# A nanobody against a DUF4224 protein from Xanthomonadaceae

A lone phenylalanine is the only aromatic residue in this site, surrounded by aliphatic, polar and charged side chains on helices and loops. It belongs to the target, a DUF4224 domain-containing protein from Xanthomonadaceae, and the binder is a 126-residue nanobody. The structures and binding effects described here may be plausible, but they are computed predictions, not measurements.

Target sequence: MTALTLSKSEVAQLTRSPQKARQVAFLVRNGIRHYIDAYGWPVVMRSTVEGRDAPSRPEKPKWSPGLI

Starting nanobody: DVQLVESGGGLVQAGGSLRVSCAASGRTSSLYAMGWFRQAPGKEREFVAAINLVLDKTYYADSVKGRFTISRDSAKNTVYLQMNSLKPEDTAVYYCAASERPIRPDYDSEEEYDYWGQGTQVTVSS

Co-folded model of the target and the binder:
């Protein structure tokens, strides 16, 4: 079973830092959607970073810049 | 910069198996994904498989799903593609690709990848 949000270690790996302030700064700088818990730690939904599973060939128009 | 070197290609009979490897070197801590594309003679390069290096989630083209497995050794920054039940249609040059982008919505799109290897030939004889 896959958790809905990234674990603390997954966020640290994503942001390249164990420090919550640097983690939040990275997420803001890169435009990555997140929430902040009561203790200041960033919460990132797994779906935000996973990408799509579907085959891209028939469904992706080439003229959709900035869609994500 | 990041350098990608593929190895393990060769000649194999249909129905056989082969494992290709991609070793990343250089500034590899910046990578968020790695994947495999292939190009047969006279055809466009096509997506084969990818792995998200943060989540270890894998993605496969429909044509290889169930036959190929992508995996990695995070200690070595090496990605593997185990190819089973090979068909003559799998004959191609296999390219390793890697991305520094923290978010990639389309793992099967070439423009999502920043670095490319020079390729390794896989030939499946009938």
């Amino acid at each position: 079973m896959t958790a809905l949000t990234l674990s603390k270690s997954e966020v640290a790996q994503l942001t390249r830092s164990p420090q919550k302030a640097r983690q939040v700064a990275f997420l803001v700088r890169n435009g990555i959607r997140h929430y902040i818990d009561a203790y200041g730690w960033p919460v990132v939904m797994r779906s935000t970073v996973e990408g799509r599973d579907a085959p891209s060939r028939p469904e992706k128009p080439k003229w959709s810049p900035g869609l994500i | 910069d990041v350098q990608l070197v593929e190895s393990g290609g060769g000649l194999v009979q249909a129905g056989g198996s082969l494992r290709v490897s991609c070793a990343a070197s250089g500034r590899t801590s910046s990578l968020y994904a790695m994947g495999w594309f292939r190009q047969a003679p006279g055809k466009e390069r096509e997506f084969v498989a990818a792995i998200n290096l943060v989540l270890d989630k894998t993605y496969y083209a429909d044509s290889v799903k169930g036959r190929f497995t992508i995996s990695r050794d995070s200690a070595k920054n090496t990605v593997y593609l185990q190819m089973n039940s090979l068909k003559p249609e799998d004959t191609a040059v296999y390219y390793c690709a890697a991305s520094e982008r923290p978010i990639r919505p389309d793992y099967d799109s070439e423009e999502e990848y920043d670095y490319w290897g020079q390729g390794t030939q896989v030939t499946v004889s009938s």

Numbering is sequential along each chain, with no antibody scheme. Every swap is in the nanobody, and each mutant is built on and compared with the incumbent, the best design so far.

## CDR1 and the flank of CDR2

The first mutant combines Y to V at position 32 in CDR1, K to N at position 57 and Y to L at position 59 in CDR2, and R to K at position 104 in CDR3. It comes out far behind in the prediction. In the starting design, Y32 lies against target L14 and R16, K57 forms a salt bridge with target E50, and Y59 hydrogen-bonds to that glutamate's backbone, while R104 only grazes target G51. The mutant cannot be placed reliably, and no single swap can be blamed.

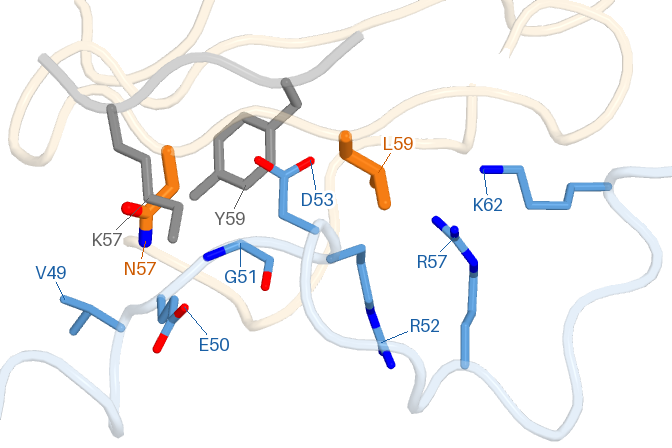
Y to L at position 59 and K to N at position 57 near target E50, G51 and R52, with old side chains gray, new ones orange and target residues blue. Only one of the repeated predictions is pictured each time, with dashes for its possible hydrogen bonds; some don't hold up in repeat predictions, and the text doesn't count them.

With Y to N at position 59 alone, predicted affinity falls. The tyrosine's hydrogen bond reaches the backbone of target E50, whereas the mutant has no dependable pose. Asparagine can also donate hydrogen bonds, but is probably too short to span this gap.

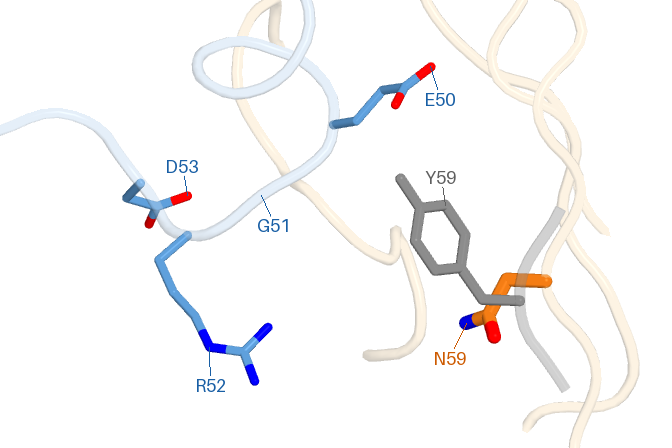
Y to N at position 59, with target E50, G51, R52 and D53.

Swapping Y to K at position 32 brings a large predicted loss. The tyrosine both covers target L14 and R16 and hydrogen-bonds to the L14 backbone. The lysine mutant finds no settled placement, plausibly because it gives up the flat ring and brings a positive charge toward an arginine.

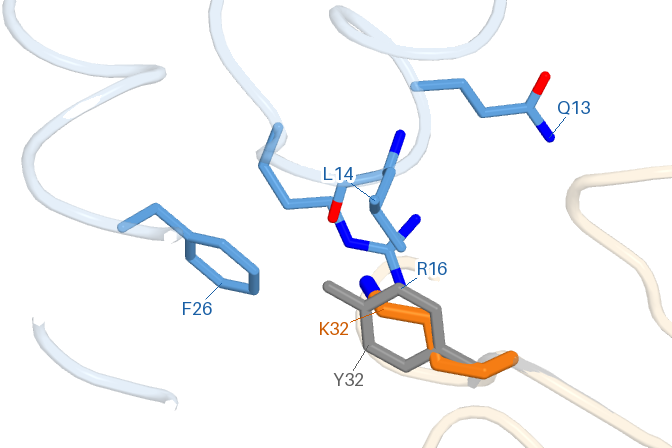
Y to K at position 32, laid onto the earlier design's pose, with target Q13, L14, R16 and F26.

## The middle of CDR3 and the tip of CDR2

In CDR3, the next mutant carries R to G at position 104, P to I at position 105, D to R at position 106 and S to L at position 109. The modelled interface improves, and this becomes the incumbent. G104 skims target T48, V49 and G51, and I105 keeps the proline's main-chain hydrogen bond with target R52. R106 leans on that arginine despite their like charges, while position 109 still has no steady partner.

Elsewhere, binder V54 gains target Q13, I103 gains target T48, and Y107 bonds to the target's E50 backbone, although P102 slips off target F26. The loop seems to have reseated, but the credit belongs to the swaps as a group.

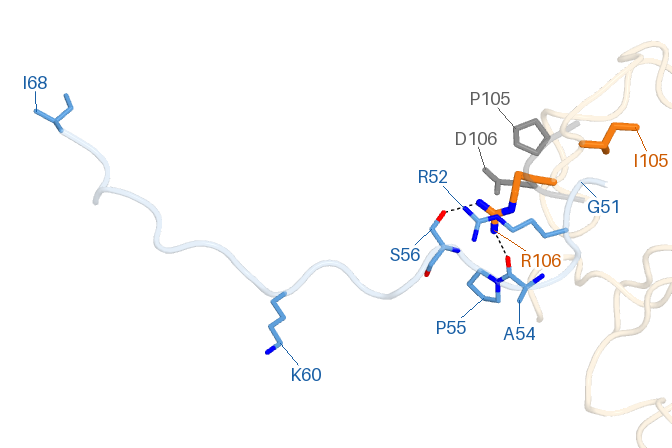
D to R at position 106 and P to I at position 105, with target G51, R52, A54 and P55.

L to M at position 55, at the tip of CDR2, leaves the prediction about level, so the leucine stays. Methionine rests against the same target residues, R46, V49 and E50, suggesting that either flexible hydrophobic chain fits. Nearby, binder N52 loses its bond to the target's V49 backbone and binder V54 leaves target Q13.

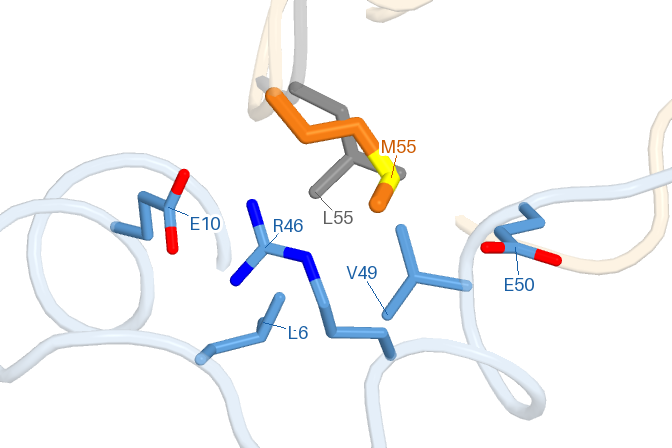
L to M at position 55, with target L6, E10, R46, V49 and E50.

When I to P at position 105 restores the original residue, predicted affinity falls sharply. The isoleucine bonds to target R52 through its main chain, and the revertant has no trustworthy pose. Proline made that bond in the starting design, so the contacts do not explain the result. Its rigid ring may suit the remodelled loop poorly.

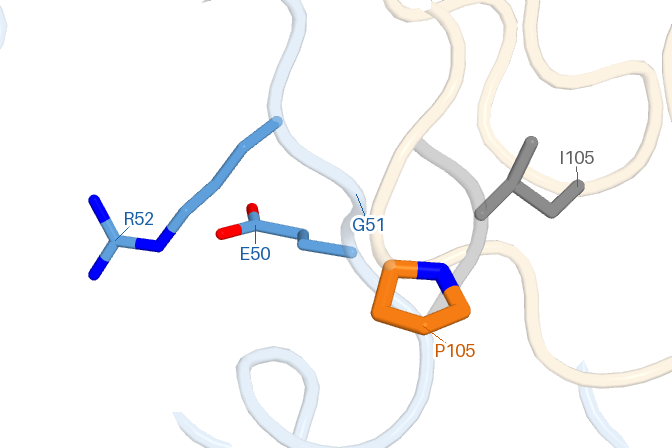
I to P at position 105, with target E50, G51 and R52.

Back in CDR2, V to D at position 54 makes the modelled interface deteriorate badly. The valine nestles against E10, Q13 and L14 on a target helix, while the aspartate mutant cannot be positioned with confidence. A carboxylate here would probably be partly buried against a leucine and repelled by the glutamate.

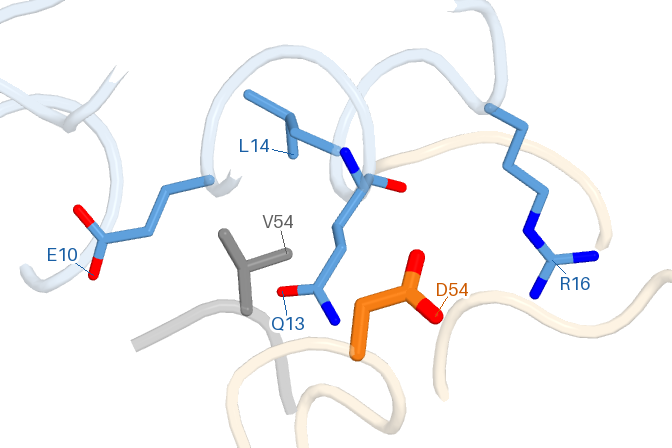
V to D at position 54, with target E10, Q13, L14 and R16.

Another mutant joins S to N at position 30 and Y to L at position 32 with G to L at position 104 and I to V at position 105. The predicted loss is large. In the incumbent, S30 and G104 touch the target lightly, I105 bonds to target R52, and Y32 hydrogen-bonds to both target R16 and the L14 backbone. No reliable pose emerges. Leucine cannot supply the tyrosine's side-chain hydrogen bonding, although the other swaps may contribute.

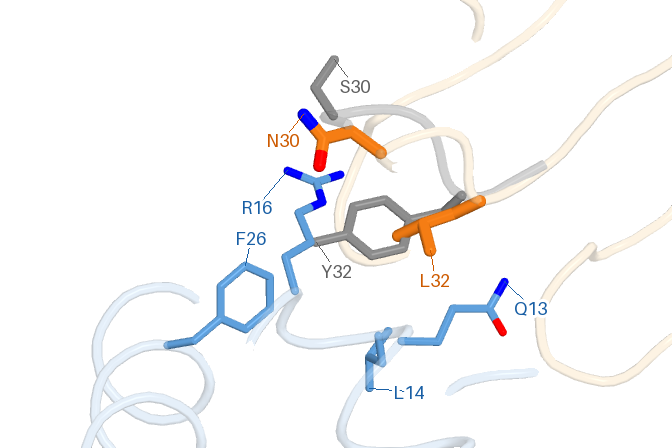
Y to L at position 32 and S to N at position 30, with target Q13, L14, R16 and F26.

## Along the target's loop from E50 to A54

Y to R at position 107, in CDR3, comes out far behind in the prediction. The tyrosine lies along target E50, G51, R52 and D53, hydrogen-bonding to the backbone at E50 and R52. Arginine might seem a match for the acidic residues, yet the mutant has no convincing placement. The ring's broad face probably matters, and target R52 may repel the added charge.

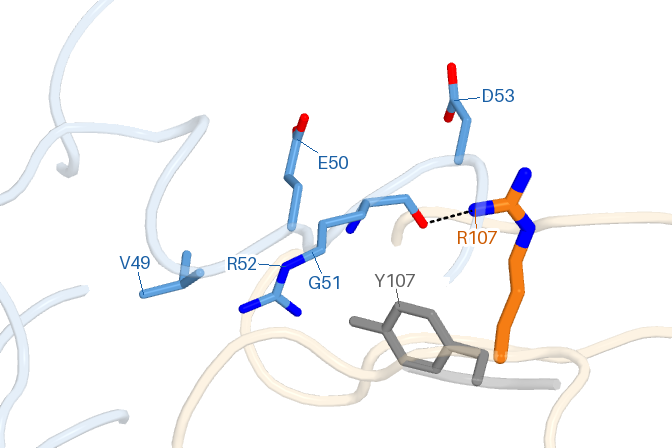
Y to R at position 107, with the target stretch from V49 to D53.

Next door, D to K at position 108 gives a predicted gain and a new incumbent. The aspartate pressed against target D53, acid against acid, whereas the lysine just brushes D53 and A54. Relief of that repulsion is the likely benefit. Binder Y59 picks up a bond to the target's G51 backbone, though Y32 loses its bond to target R16, V54 leaves target Q13, and L55 leaves target R46.

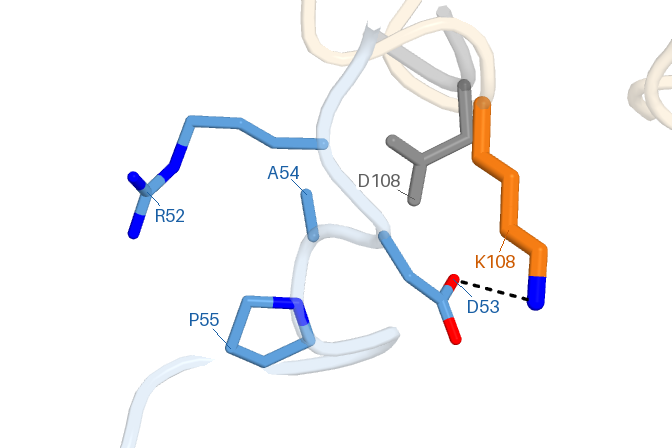
D to K at position 108, with target R52, D53, A54 and P55.

One mutant spans all three loops, with S to I at position 29, N to H at position 52 and D to N at position 114. Predicted affinity rises, and all three swaps are carried forward. I29 lays its side chain against target R16, where serine offered a backbone hydrogen bond. Binder H52 rests on target V49 in place of the asparagine's bond to that residue's backbone, and position 114 stays out of steady contact.

Binder G104 now pairs main chain to main chain with target V49, V54 and L55 recover their lost partners, and K57 gives up its salt bridge. Closer packing may outweigh that loss, but no swap is isolated.

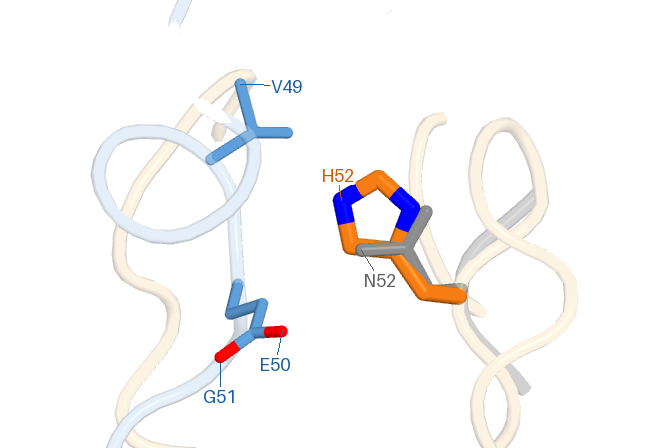
N to H at position 52, with target V49, E50 and G51.

With I to T at position 105, the modelled interface deteriorates severely. The isoleucine's main chain bonds to target R52, and the threonine mutant has no dependable pose. Threonine has the same backbone and similar branching, so that contact offers no explanation. Taken with the proline result, this suggests that a sizeable nonpolar side chain helps hold the remodelled loop in shape.

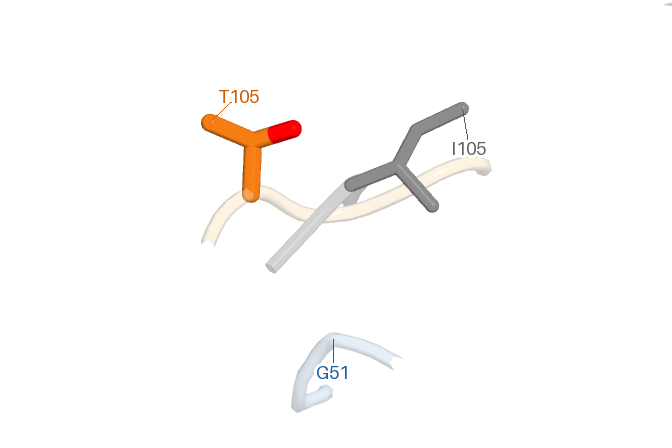
I to T at position 105, beside target G51.

## CDR3 from the F26 patch to D53

Swapping P to I at position 102 produces a mutant that comes out ahead in the prediction and takes over as incumbent. The proline only skirted target L14, F26 and V49. Isoleucine sits firmly against target F26, N30 and I32, presumably because its longer side chain reaches and buries more of this largely nonpolar patch.

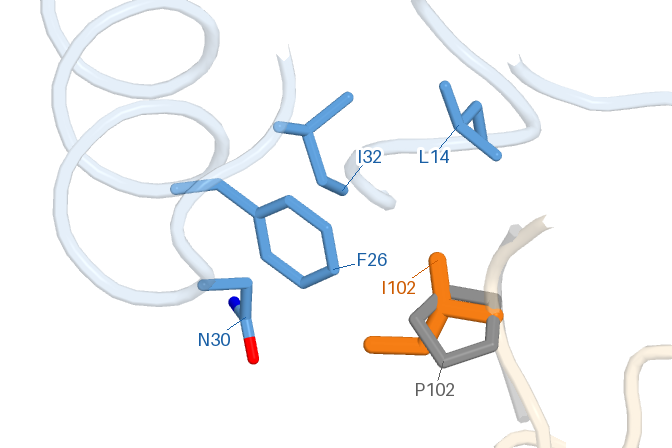
P to I at position 102, with target L14, F26, N30 and I32.

I to T at position 103 makes no real difference to predicted affinity, and the isoleucine is retained. Both residues contact target I32, T48 and V49, and in the mutant binder I102 also reaches target L14. A branched shape appears to be enough here, even with a hydroxyl on it.

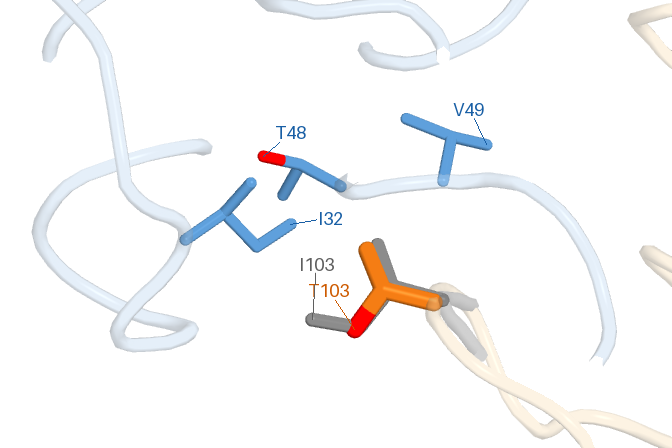
I to T at position 103, with target I32, T48 and V49.

Y to T at position 32, Y to V at position 59, I to L at position 103 and R to K at position 106 together bring a large predicted loss. T32 merely grazes target R16, without the tyrosine's hydrogen bonds or its cover of L14. V59 meets target D53 instead of bonding to G51. Binder L103 and H52 both lose target V49, and K106 puts its charge near target R52, which the arginine only brushed. The missing tyrosines are likely contributors, given their single-swap results.

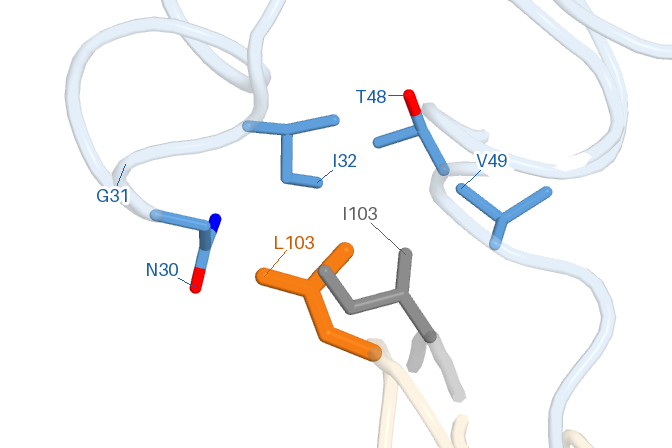
I to L at position 103, with target N30, I32, T48 and V49.

The next combination is Y to S at position 59, I to L at position 102, I to V at position 103 and Y to N at position 107. Predicted affinity falls steeply. L102 and V103 keep the isoleucines' partners, but neither S59 nor N107 holds steadily to the target loop around G51. The salt bridge that K108 makes with target D53 in the incumbent also disappears. This points toward the tyrosine swaps, without proving it.

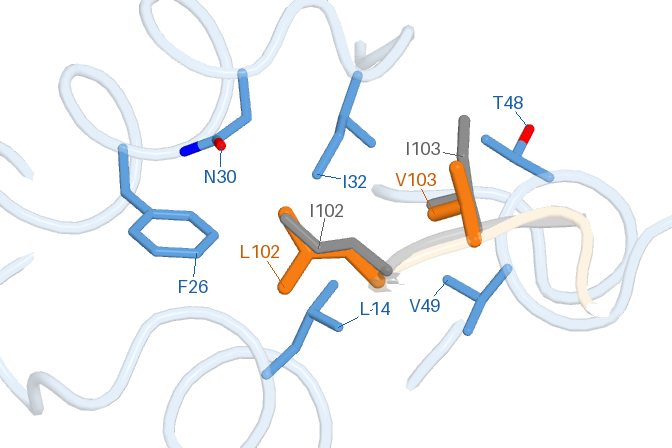
I to L at position 102 and I to V at position 103, with target F26, N30, I32, T48 and V49.

A mutant with K to R at position 57, Y to H at position 59 and I to E at position 105 lands far behind in the prediction. The original residues engage target E50, G51 and R52 respectively, and the mutant cannot be placed reliably. Histidine's shorter reach and a charge at position 105 are both plausible causes.

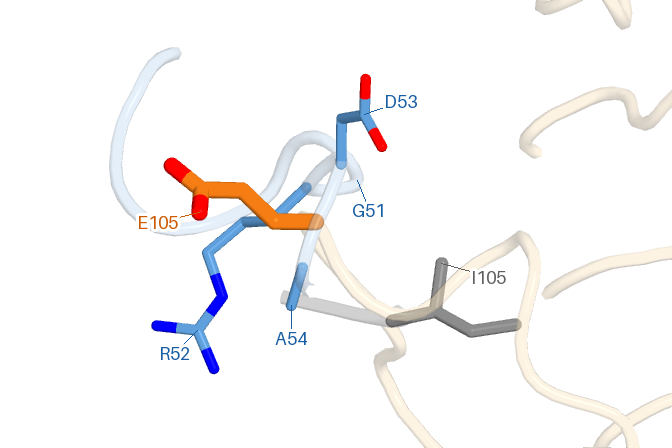
I to E at position 105, laid onto the earlier design's pose, with target G51, R52, D53 and A54.

Within CDR3, G to Y at position 104, Y to Q at position 107, K to S at position 108 and L to F at position 109 make the modelled interface deteriorate greatly. Y104 keeps the main-chain bond with target V49 and lies against G51, but lacks the glycine's bond to R52. Q107, S108 and F109 have no steady partners, so the hold on target R52 and D53 and the light touch on A54 are gone.

Binder Y32 and Y59 also lose their bonds to target R16 and G51, and L55 leaves target L6, while I102 gains target L14. Much of CDR3 seems to have let go, though the cause cannot be pinned on one swap.

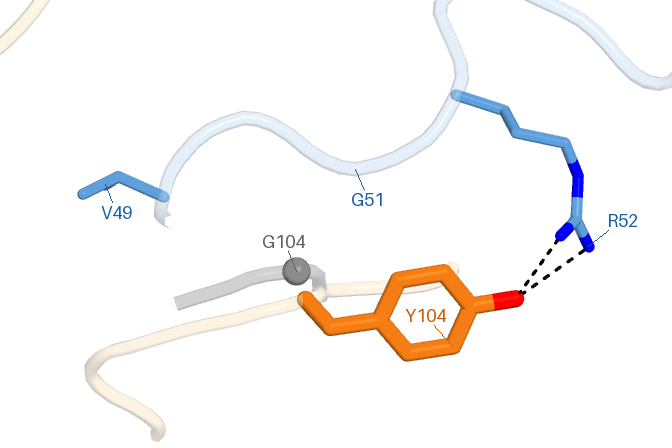
G to Y at position 104, with the old binder laid onto the new pose, beside target V49, G51 and R52.

## The whole interface

The best design overall is the one completed by P to I at position 102. It also carries I29, H52, G104, I105, R106, K108, L109 and N114. Its modelled interface is confident, and it shows a large predicted gain over the start.

Final nanobody: DVQLVESGGGLVQAGGSLRVSCAASGRTISLYAMGWFRQAPGKEREFVAAIHLVLDKTYYADSVKGRFTISRDSAKNTVYLQMNSLKPEDTAVYYCAASERIIGIRYKLEEEYNYWGQGTQVTVSS

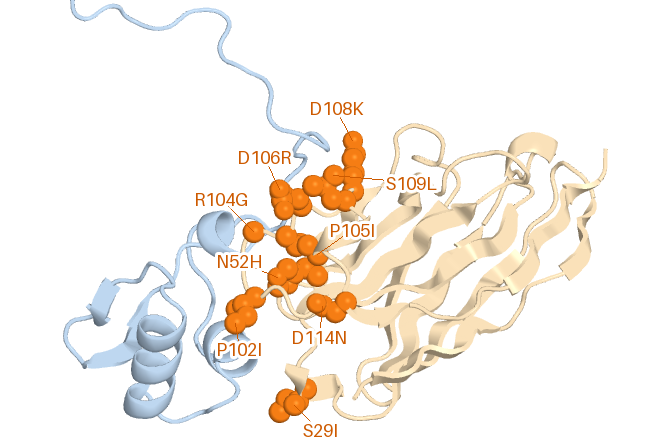
The whole final complex, with the target pale blue, the binder pale orange and side chains that differ from the start as orange spheres.

The predictions favor tyrosines at binder positions 32, 59 and 107, where they combine a flat surface with hydrogen bonding. The first covers target L14 and R16, and the others flank the target loop around G51. That loop also bonds to the binder's main chain at positions 104, 105 and 107. Isoleucine is preferred at 105, and glycine at 104 has support only from combined swaps.

The models also favor nonpolar side chains against the target's helices: valine at binder position 54, leucine or methionine at 55, and isoleucine at 102 for target F26. Position 103 accepts isoleucine or threonine, and lysine at 108 complements target D53. On these predictions, avoid acids at binder positions 54 and 108, proline or threonine at 105 in the remodelled loop, and trading any of the three tyrosines for a smaller or positively charged residue.